The binder, a nanobody, covers a largely helical surface of a DUF4351 domain-containing protein from Cylindrospermopsis raciborskii, where aromatic and aliphatic side chains lie among charged ones.

Target sequence: KNAIAFFSWIRDRFVKKAIAMVIRQLTRRLGELSEQRLGQIRQLSVPQLEALAESLLDFRQISDLEAWLK

Starting nanobody: EVQLVESGGGLVQPGGSLRLSCAASGSIASFNAMAWYRQAPGKGRELVAGISNEGDIKYADSVKGRFTISRDNAKNTLYLQMNSLRPEDTAVYYCAFYGLDLRTGKEYIYWGQGTLVTVSS

This is the structural model for those sequences.
């Protein structure tokens, strides 16, 4: 059993909350997202999530997100 | 660089109390969570109690109701109040601070040097 499991649990909770926040902001700006796009967002690294959170402020349509994820 | 210094350990009789402190010094970064661990002779290091910046608290089952973790955010100090101590609580107690750097994705854990708690008649 991993002695630092508590910190891993904290990291996972933080990442899940960050993903939920980004998805909420994208949904508000672009409407409902497909399961494919949700899946892609859930797999992003922490720095990628941070970058997406900044970039989404300039998104106007779903194709902006699709281009960003390529 | 962050250094963690534990204090408050010692020899105490069963049923007694101790309060451990862990003070952070050096370049103080924002941390996501802090915890107390302990290691008894011949055993692995185990979580005693943890607390996150968002208020999540966990205790090992063996210490619930007897130990209380707390922190003083202004002083970057972590505490462990240990009541109703038992011989099986005998261990070296370590504090640990955990952080995640959002821009790089790097995780870091700082460990203290440990403070010995001995519970014996």
């Amino acid at each position: 059993k991993n002695a630092i499991a508590f910190f891993s649990w904290i990291r996972d909770r933080f990442v899940k909350k960050a993903i939920a926040m980004v998805i909420r902001q994208l949904t508000r700006r672009l409407g409902e997202l497909s399961e494919q796009r949700l899946g892609q967002i859930r797999q992003l690294s922490v720095p990628q999530l941070e970058a997406l959170a900044e970039s989404l402020l300039d998104f106007r349509q779903i194709s902006d997100l699709e281009a960003w994820l390529k | 660089e962050v250094q963690l210094v534990e204090s408050g350990g010692g020899l105490v009789q069963p049923g007694g109390s101790l309060r451990l402190s862990c003070a952070a010094s050096g370049s103080i970064a924002s941390f996501n969570a802090m915890a107390w661990y302990r290691q008894a002779p011949g055993k692995g290091r185990e979580l005693v109690a943890g607390i996150s910046n968002e208020g999540d608290i966990k205790y090992a089952d063996s210490v619930k109701g007897r130990f209380t973790i707390s922190r003083d955010n202004a002083k970057n100090t972590l505490y462990l109040q240990m009541n109703s101590l038992r011989p099986e609580d005998t261990a070296v107690y370590y504090c640990a601070f955990y952080g995640l750097d959002l821009r790089t994705g790097k995780e870091y854990i700082y460990w203290g040097q440990g403070t010995l708690v001995t519970v014996s008649s």

Numbering runs sequentially along each chain, without an antibody scheme. All structures and binding effects here are computed from models, not measured. Each step makes substitutions in the template, the best binder so far.

## Step 1: position 58

Problem: Binder K58, in CDR2, rests against target F6 and W9. Is K58→R favourable or unfavourable for binding?

Solution: Neither; it looks neutral in the prediction. Arginine keeps F6 but loses W9, suggesting that the latter contact matters little. The template stays.

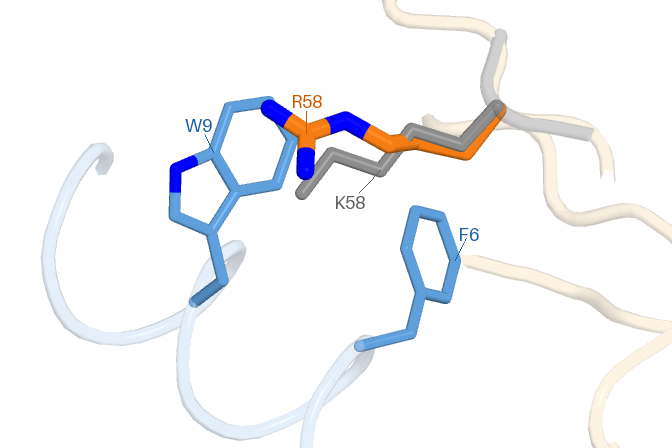
K58→R beside target F6 and W9, with the old side chain gray, the new one orange and target residues blue. Only one of the repeated predictions is pictured each time, with dashes for its possible hydrogen bonds; the text counts only contacts that most of the models share.

## Step 2: positions 100, 102 and 109

Problem: In CDR3, L100 meets target F14, L102 meets F14 and V46, and I109 meets I4 and F7. Could L100→F, L102→T and I109→T cost the binder some grip?

Solution: No, the predicted grip stays about as before, as does the template. F100 adds target R11 and V46, T102 gains a hydrogen bond to E50, and T109 loses I4. Gains and losses may cancel.

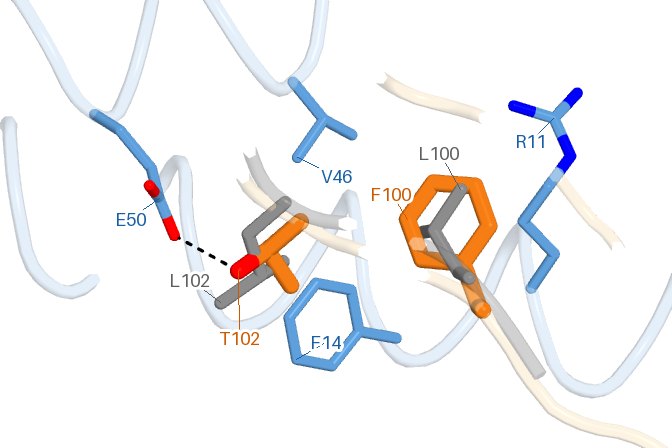
L102→T and L100→F with target R11, F14, V46 and E50.

## Step 3: position 58

Problem: Is K58→E, reversing the charge beside target F6 and W9, likely to hurt the interaction?

Solution: No, the modelled interaction stays much the same. E58 touches only F6, and binder E54 stops nestling against target K17. Charge seems unimportant at 58, and the template keeps lysine.

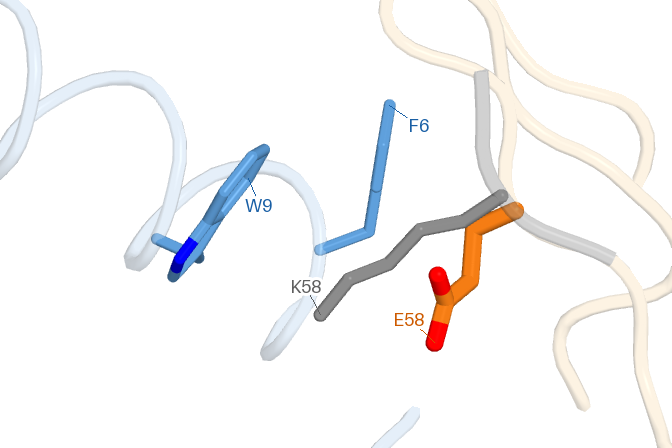
K58→E with target F6 and W9.

## Step 4: position 35

Problem: Binder A35 sits against target F6 and F7. In what direction, if any, would A35→I move binding?

Solution: Downward, the model predicts. Isoleucine also reaches target A3, but framework Y37 loses its contacts with A3 and F7, including its hydrogen bond to the A3 backbone. The branched side chain probably crowds an already snug spot.

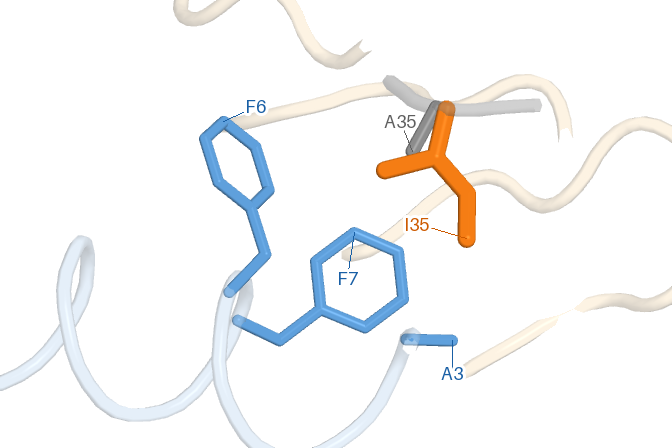
A35→I with target A3, F6 and F7.

## Step 5: positions 33, 50 and 103

Problem: Binder A33 contacts target F7 and I10, while G50 grazes F6 and R103 grazes P47. Does binding survive A33→W, G50→P and R103→L intact?

Solution: No, predicted binding weakens sharply, and the model cannot place the binder reliably. Tryptophan may be too bulky, or proline may distort the backbone, but their effects cannot be separated.

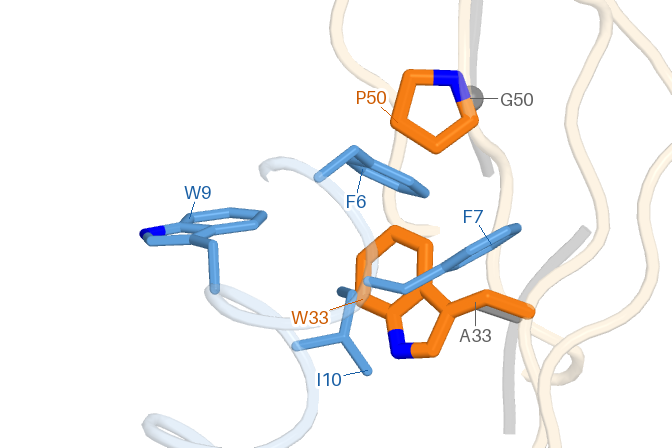
A33→W and G50→P laid onto the earlier pose, with target F6, F7, W9 and I10.

## Step 6: positions 52 and 107

Problem: Binder S52 brushes target I10, and E107 forms a salt bridge with R11. Do S52→K and E107→Q compromise binding relative to the template?

Solution: Yes, severely in the prediction, which yields no trustworthy arrangement. Glutamine cannot form the salt bridge, and lysine brings positive charge near target R13; either could be responsible.

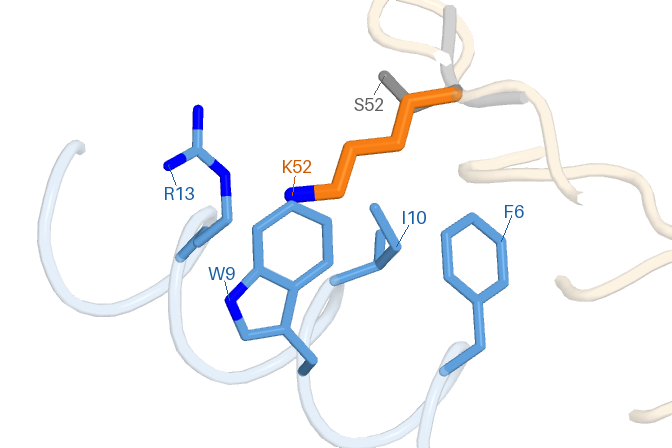
S52→K laid onto the earlier pose, with target F6, W9, I10 and R13.

## Step 7: positions 50 and 107

Problem: Binder G50 skims target F6, and E107 pairs with R11. Are G50→K and E107→R together favourable or unfavourable?

Solution: Strongly unfavourable, as computed, with the docking left uncertain. Arginine could repel target R11, and lysine may not fit where glycine sat.

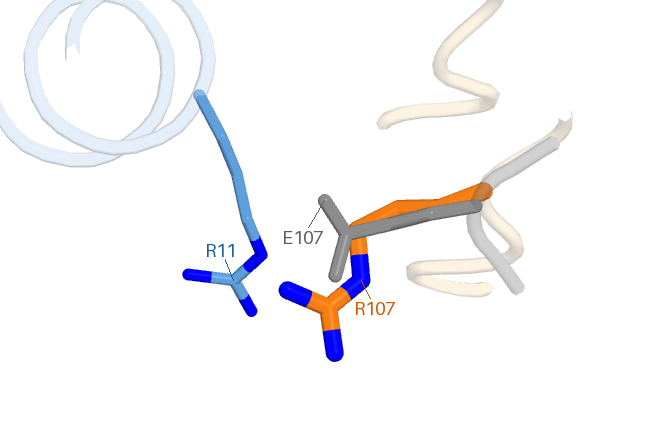
E107→R laid onto the earlier pose, with target R11.

## Step 8: position 105

Problem: G105, in CDR3, lightly touches target V46 and P47. Could G105→S cost the binder some grip?

Solution: Yes, the predicted grip loosens. Serine settles against P47, so the contacts do not explain the decline. The loop may need glycine's backbone freedom.

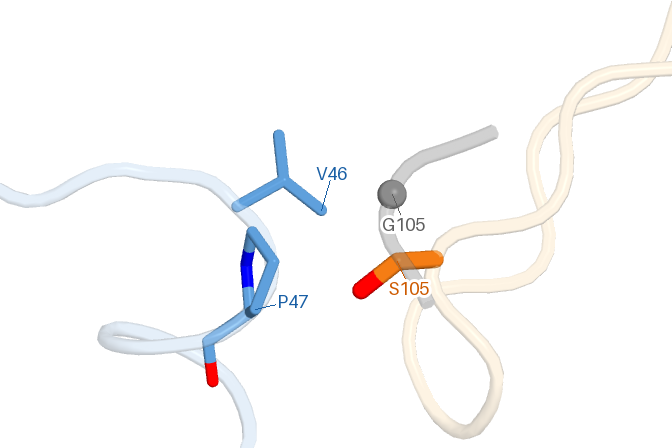
G105→S with target V46 and P47.

## Step 9: positions 50 and 54

Problem: Binder G50 lies just beside target F6, and E54 makes a salt bridge with K17. Are G50→W and E54→W likely to hurt the interaction?

Solution: Yes, they are predicted to hurt it, and no dependable binding geometry emerges. Two large rings may be hard to accommodate, though neither is tested alone. The starting design remains the template.

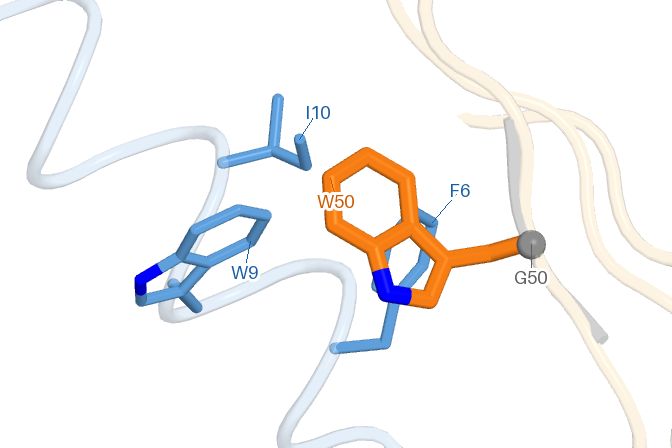
G50→W laid onto the earlier pose, with target F6, W9 and I10.

## Step 10: positions 51 and 102

Problem: Binder I51 hardly reaches target F6, while L102 lies against F14 and V46. Which way, if any, would I51→T and L102→N move binding?

Solution: Upward in the prediction, and this becomes the template. T51 remains marginal, N102 keeps V46 but drops F14, and binder D56 gains target I10. The loops may seat differently, but the contacts give no clear explanation.

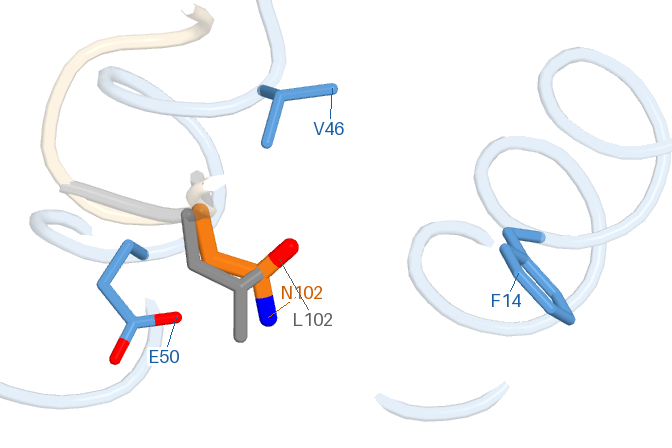
L102→N with target F14, V46 and E50.

## Step 11: position 32

Problem: N32, in CDR1, only brushes target F14. Does binding survive N32→L intact?

Solution: Yes, and predicted binding improves, so leucine enters the template. It leans on F14, and binder Y98 gains target R11. Covering the aromatic ring with a nonpolar side chain probably helps.

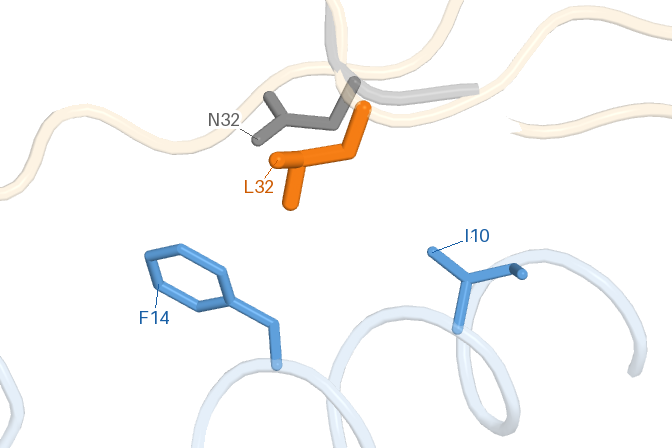
N32→L with target I10 and F14.

## Step 12: positions 32, 54 and 103

Problem: Binder L32 contacts target F14, E54 pairs with K17, and R103 grazes P47. Do L32→N, E54→L and R103→K compromise binding relative to the template?

Solution: No, they are a predicted improvement and all carry forward. L54 trades the salt bridge for contact with target R13, F14 and K17. The restored N32 now holds F14, while K103 stays peripheral. Binder S52 and Y98 gain target I10 and N102 gains E50, though L100 loses V46. Leucine plausibly suits the ring and the charged residues' hydrocarbon stems, but its contribution is not isolated.

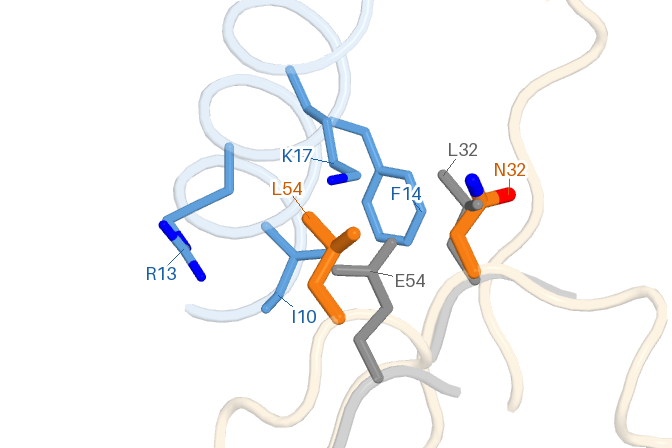
E54→L and L32→N with target I10, R13, F14 and K17.

## Step 13: positions 54, 102 and 103

Problem: Binder L54 spans target R13, F14 and K17, N102 meets V46 and E50, and K103 skims P47 and E50. Are L54→E, N102→V and K103→R favourable or unfavourable?

Solution: Unfavourable, by prediction, so the template stays. The K17 salt bridge returns, and binder V102 and L100 reach target F14. However, position 54 loses its broad packing, binder N32 leaves F14, and S52 leaves I10. Those losses may outweigh the gains.

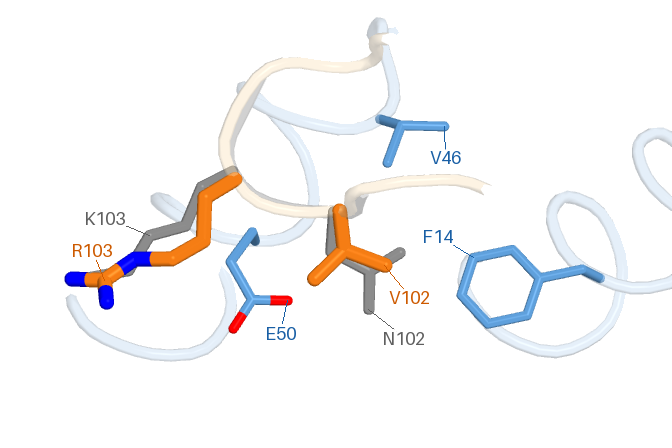
N102→V and K103→R with target F14, V46 and E50.

## Step 14: position 30

Problem: S30, in CDR1, has no consistent contact with the target. Could S30→R cost the binder some grip?

Solution: No, the computed grip is about the same, probably because arginine also makes no lasting contact. The template keeps serine.

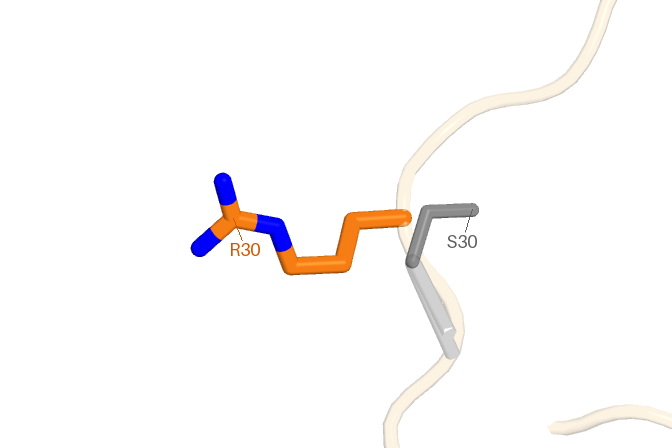
S30→R, with no target residue close enough to draw.

## Step 15: positions 54 and 98

Problem: Binder L54 covers target R13, F14 and K17, and Y98 covers F7 and I10. Are L54→Q and Y98→S likely to hurt the interaction?

Solution: Yes, the model expects them to hurt it badly. Q54 merely grazes K17, S98 keeps only F7, and binder N102 loses target V46. New contacts from binder L100 and E107 apparently cannot replace the lost nonpolar cover.

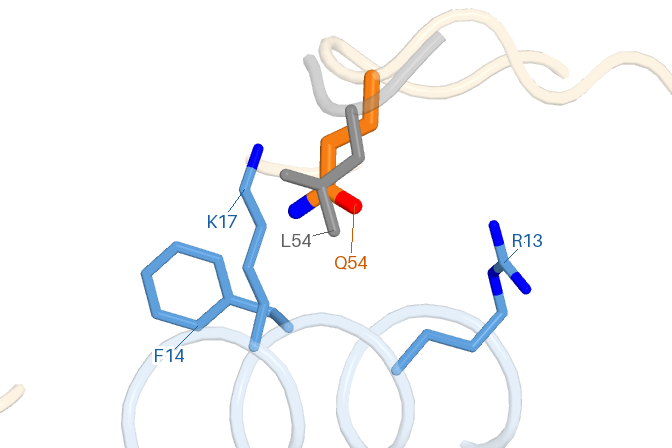
L54→Q with target R13, F14 and K17.

## Step 16: positions 50 and 105

Problem: Binder G50 brushes target F6, and G105 brushes V46 and P47. In what direction, if any, would G50→S and G105→H move binding?

Solution: Steeply downward in the prediction, with no reliable placement of the binder. Either site may lack room for a side chain or need glycine's flexibility.

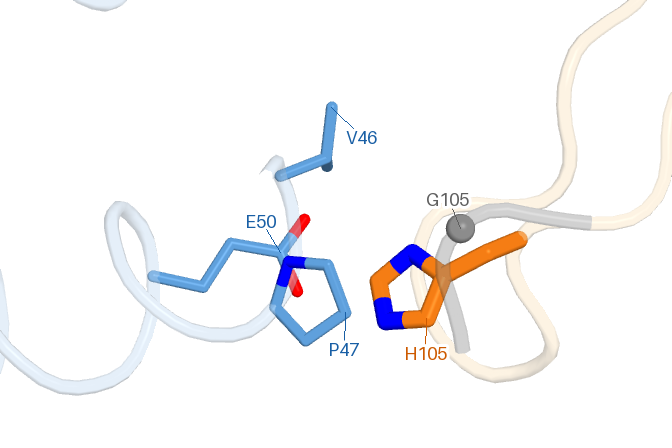
G105→H laid onto the earlier pose, with target V46, P47 and E50.

## Step 17: positions 56 and 100

Problem: Binder D56 contacts target W9 and I10 and forms a salt bridge with R13; L100 skims R11, V15 and V46. Does binding survive D56→S and L100→A intact?

Solution: No, modelled binding weakens greatly and the complex becomes uncertain. Losing the charge pair is a plausible cause, although shortening leucine may contribute.

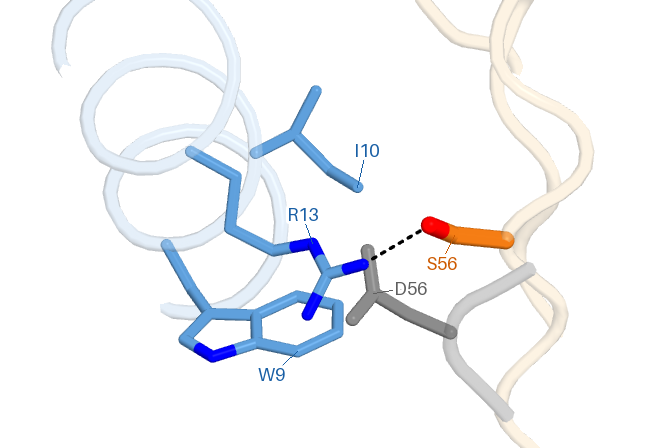
D56→S laid onto the earlier pose, with target W9, I10 and R13.

## What this target wants

The best design comes from step 12 and differs from the start by I51→T, E54→L, L102→N and R103→K. Its predicted binding is far better, with moderate confidence in the modelled interface.

Final nanobody: EVQLVESGGGLVQPGGSLRLSCAASGSIASFNAMAWYRQAPGKGRELVAGTSNLGDIKYADSVKGRFTISRDNAKNTLYLQMNSLRPEDTAVYYCAFYGLDNKTGKEYIYWGQGTLVTVSS

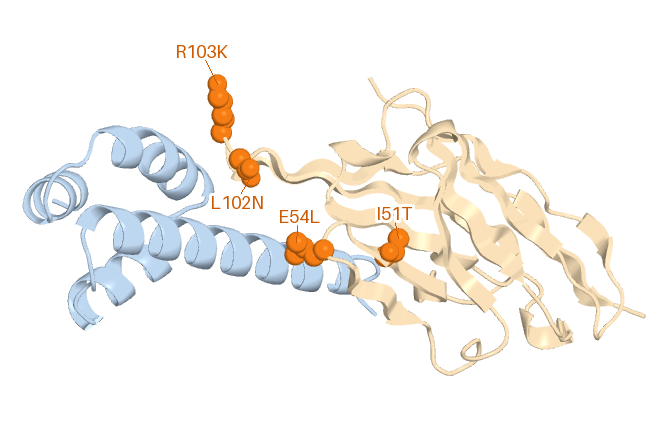
The final complex, with the target pale blue, the binder pale orange and side chains that differ from the start as orange spheres.

The predictions favor close, nonpolar cover of target F6, F7, I10 and F14. On the binder, that means small A33 and A35, aromatic Y37 and Y98, and leucine at 54, supported by L47, A96 and I109. Leucine also helps at 32 in the one setting where it is tested alone, though the best design has asparagine.

They favor keeping acidic D56 and E107 opposite target R13 and R11, although neither is changed alone; the salt bridge to K17 appears dispensable. Polar N102 suits the edge by target V46 and E50, while binder positions 30 and 58 tolerate the changes tried.

The predictions argue against extra bulk at binder position 35 and against replacing G105. Every variant replacing G50 also fares worse, though always alongside other substitutions.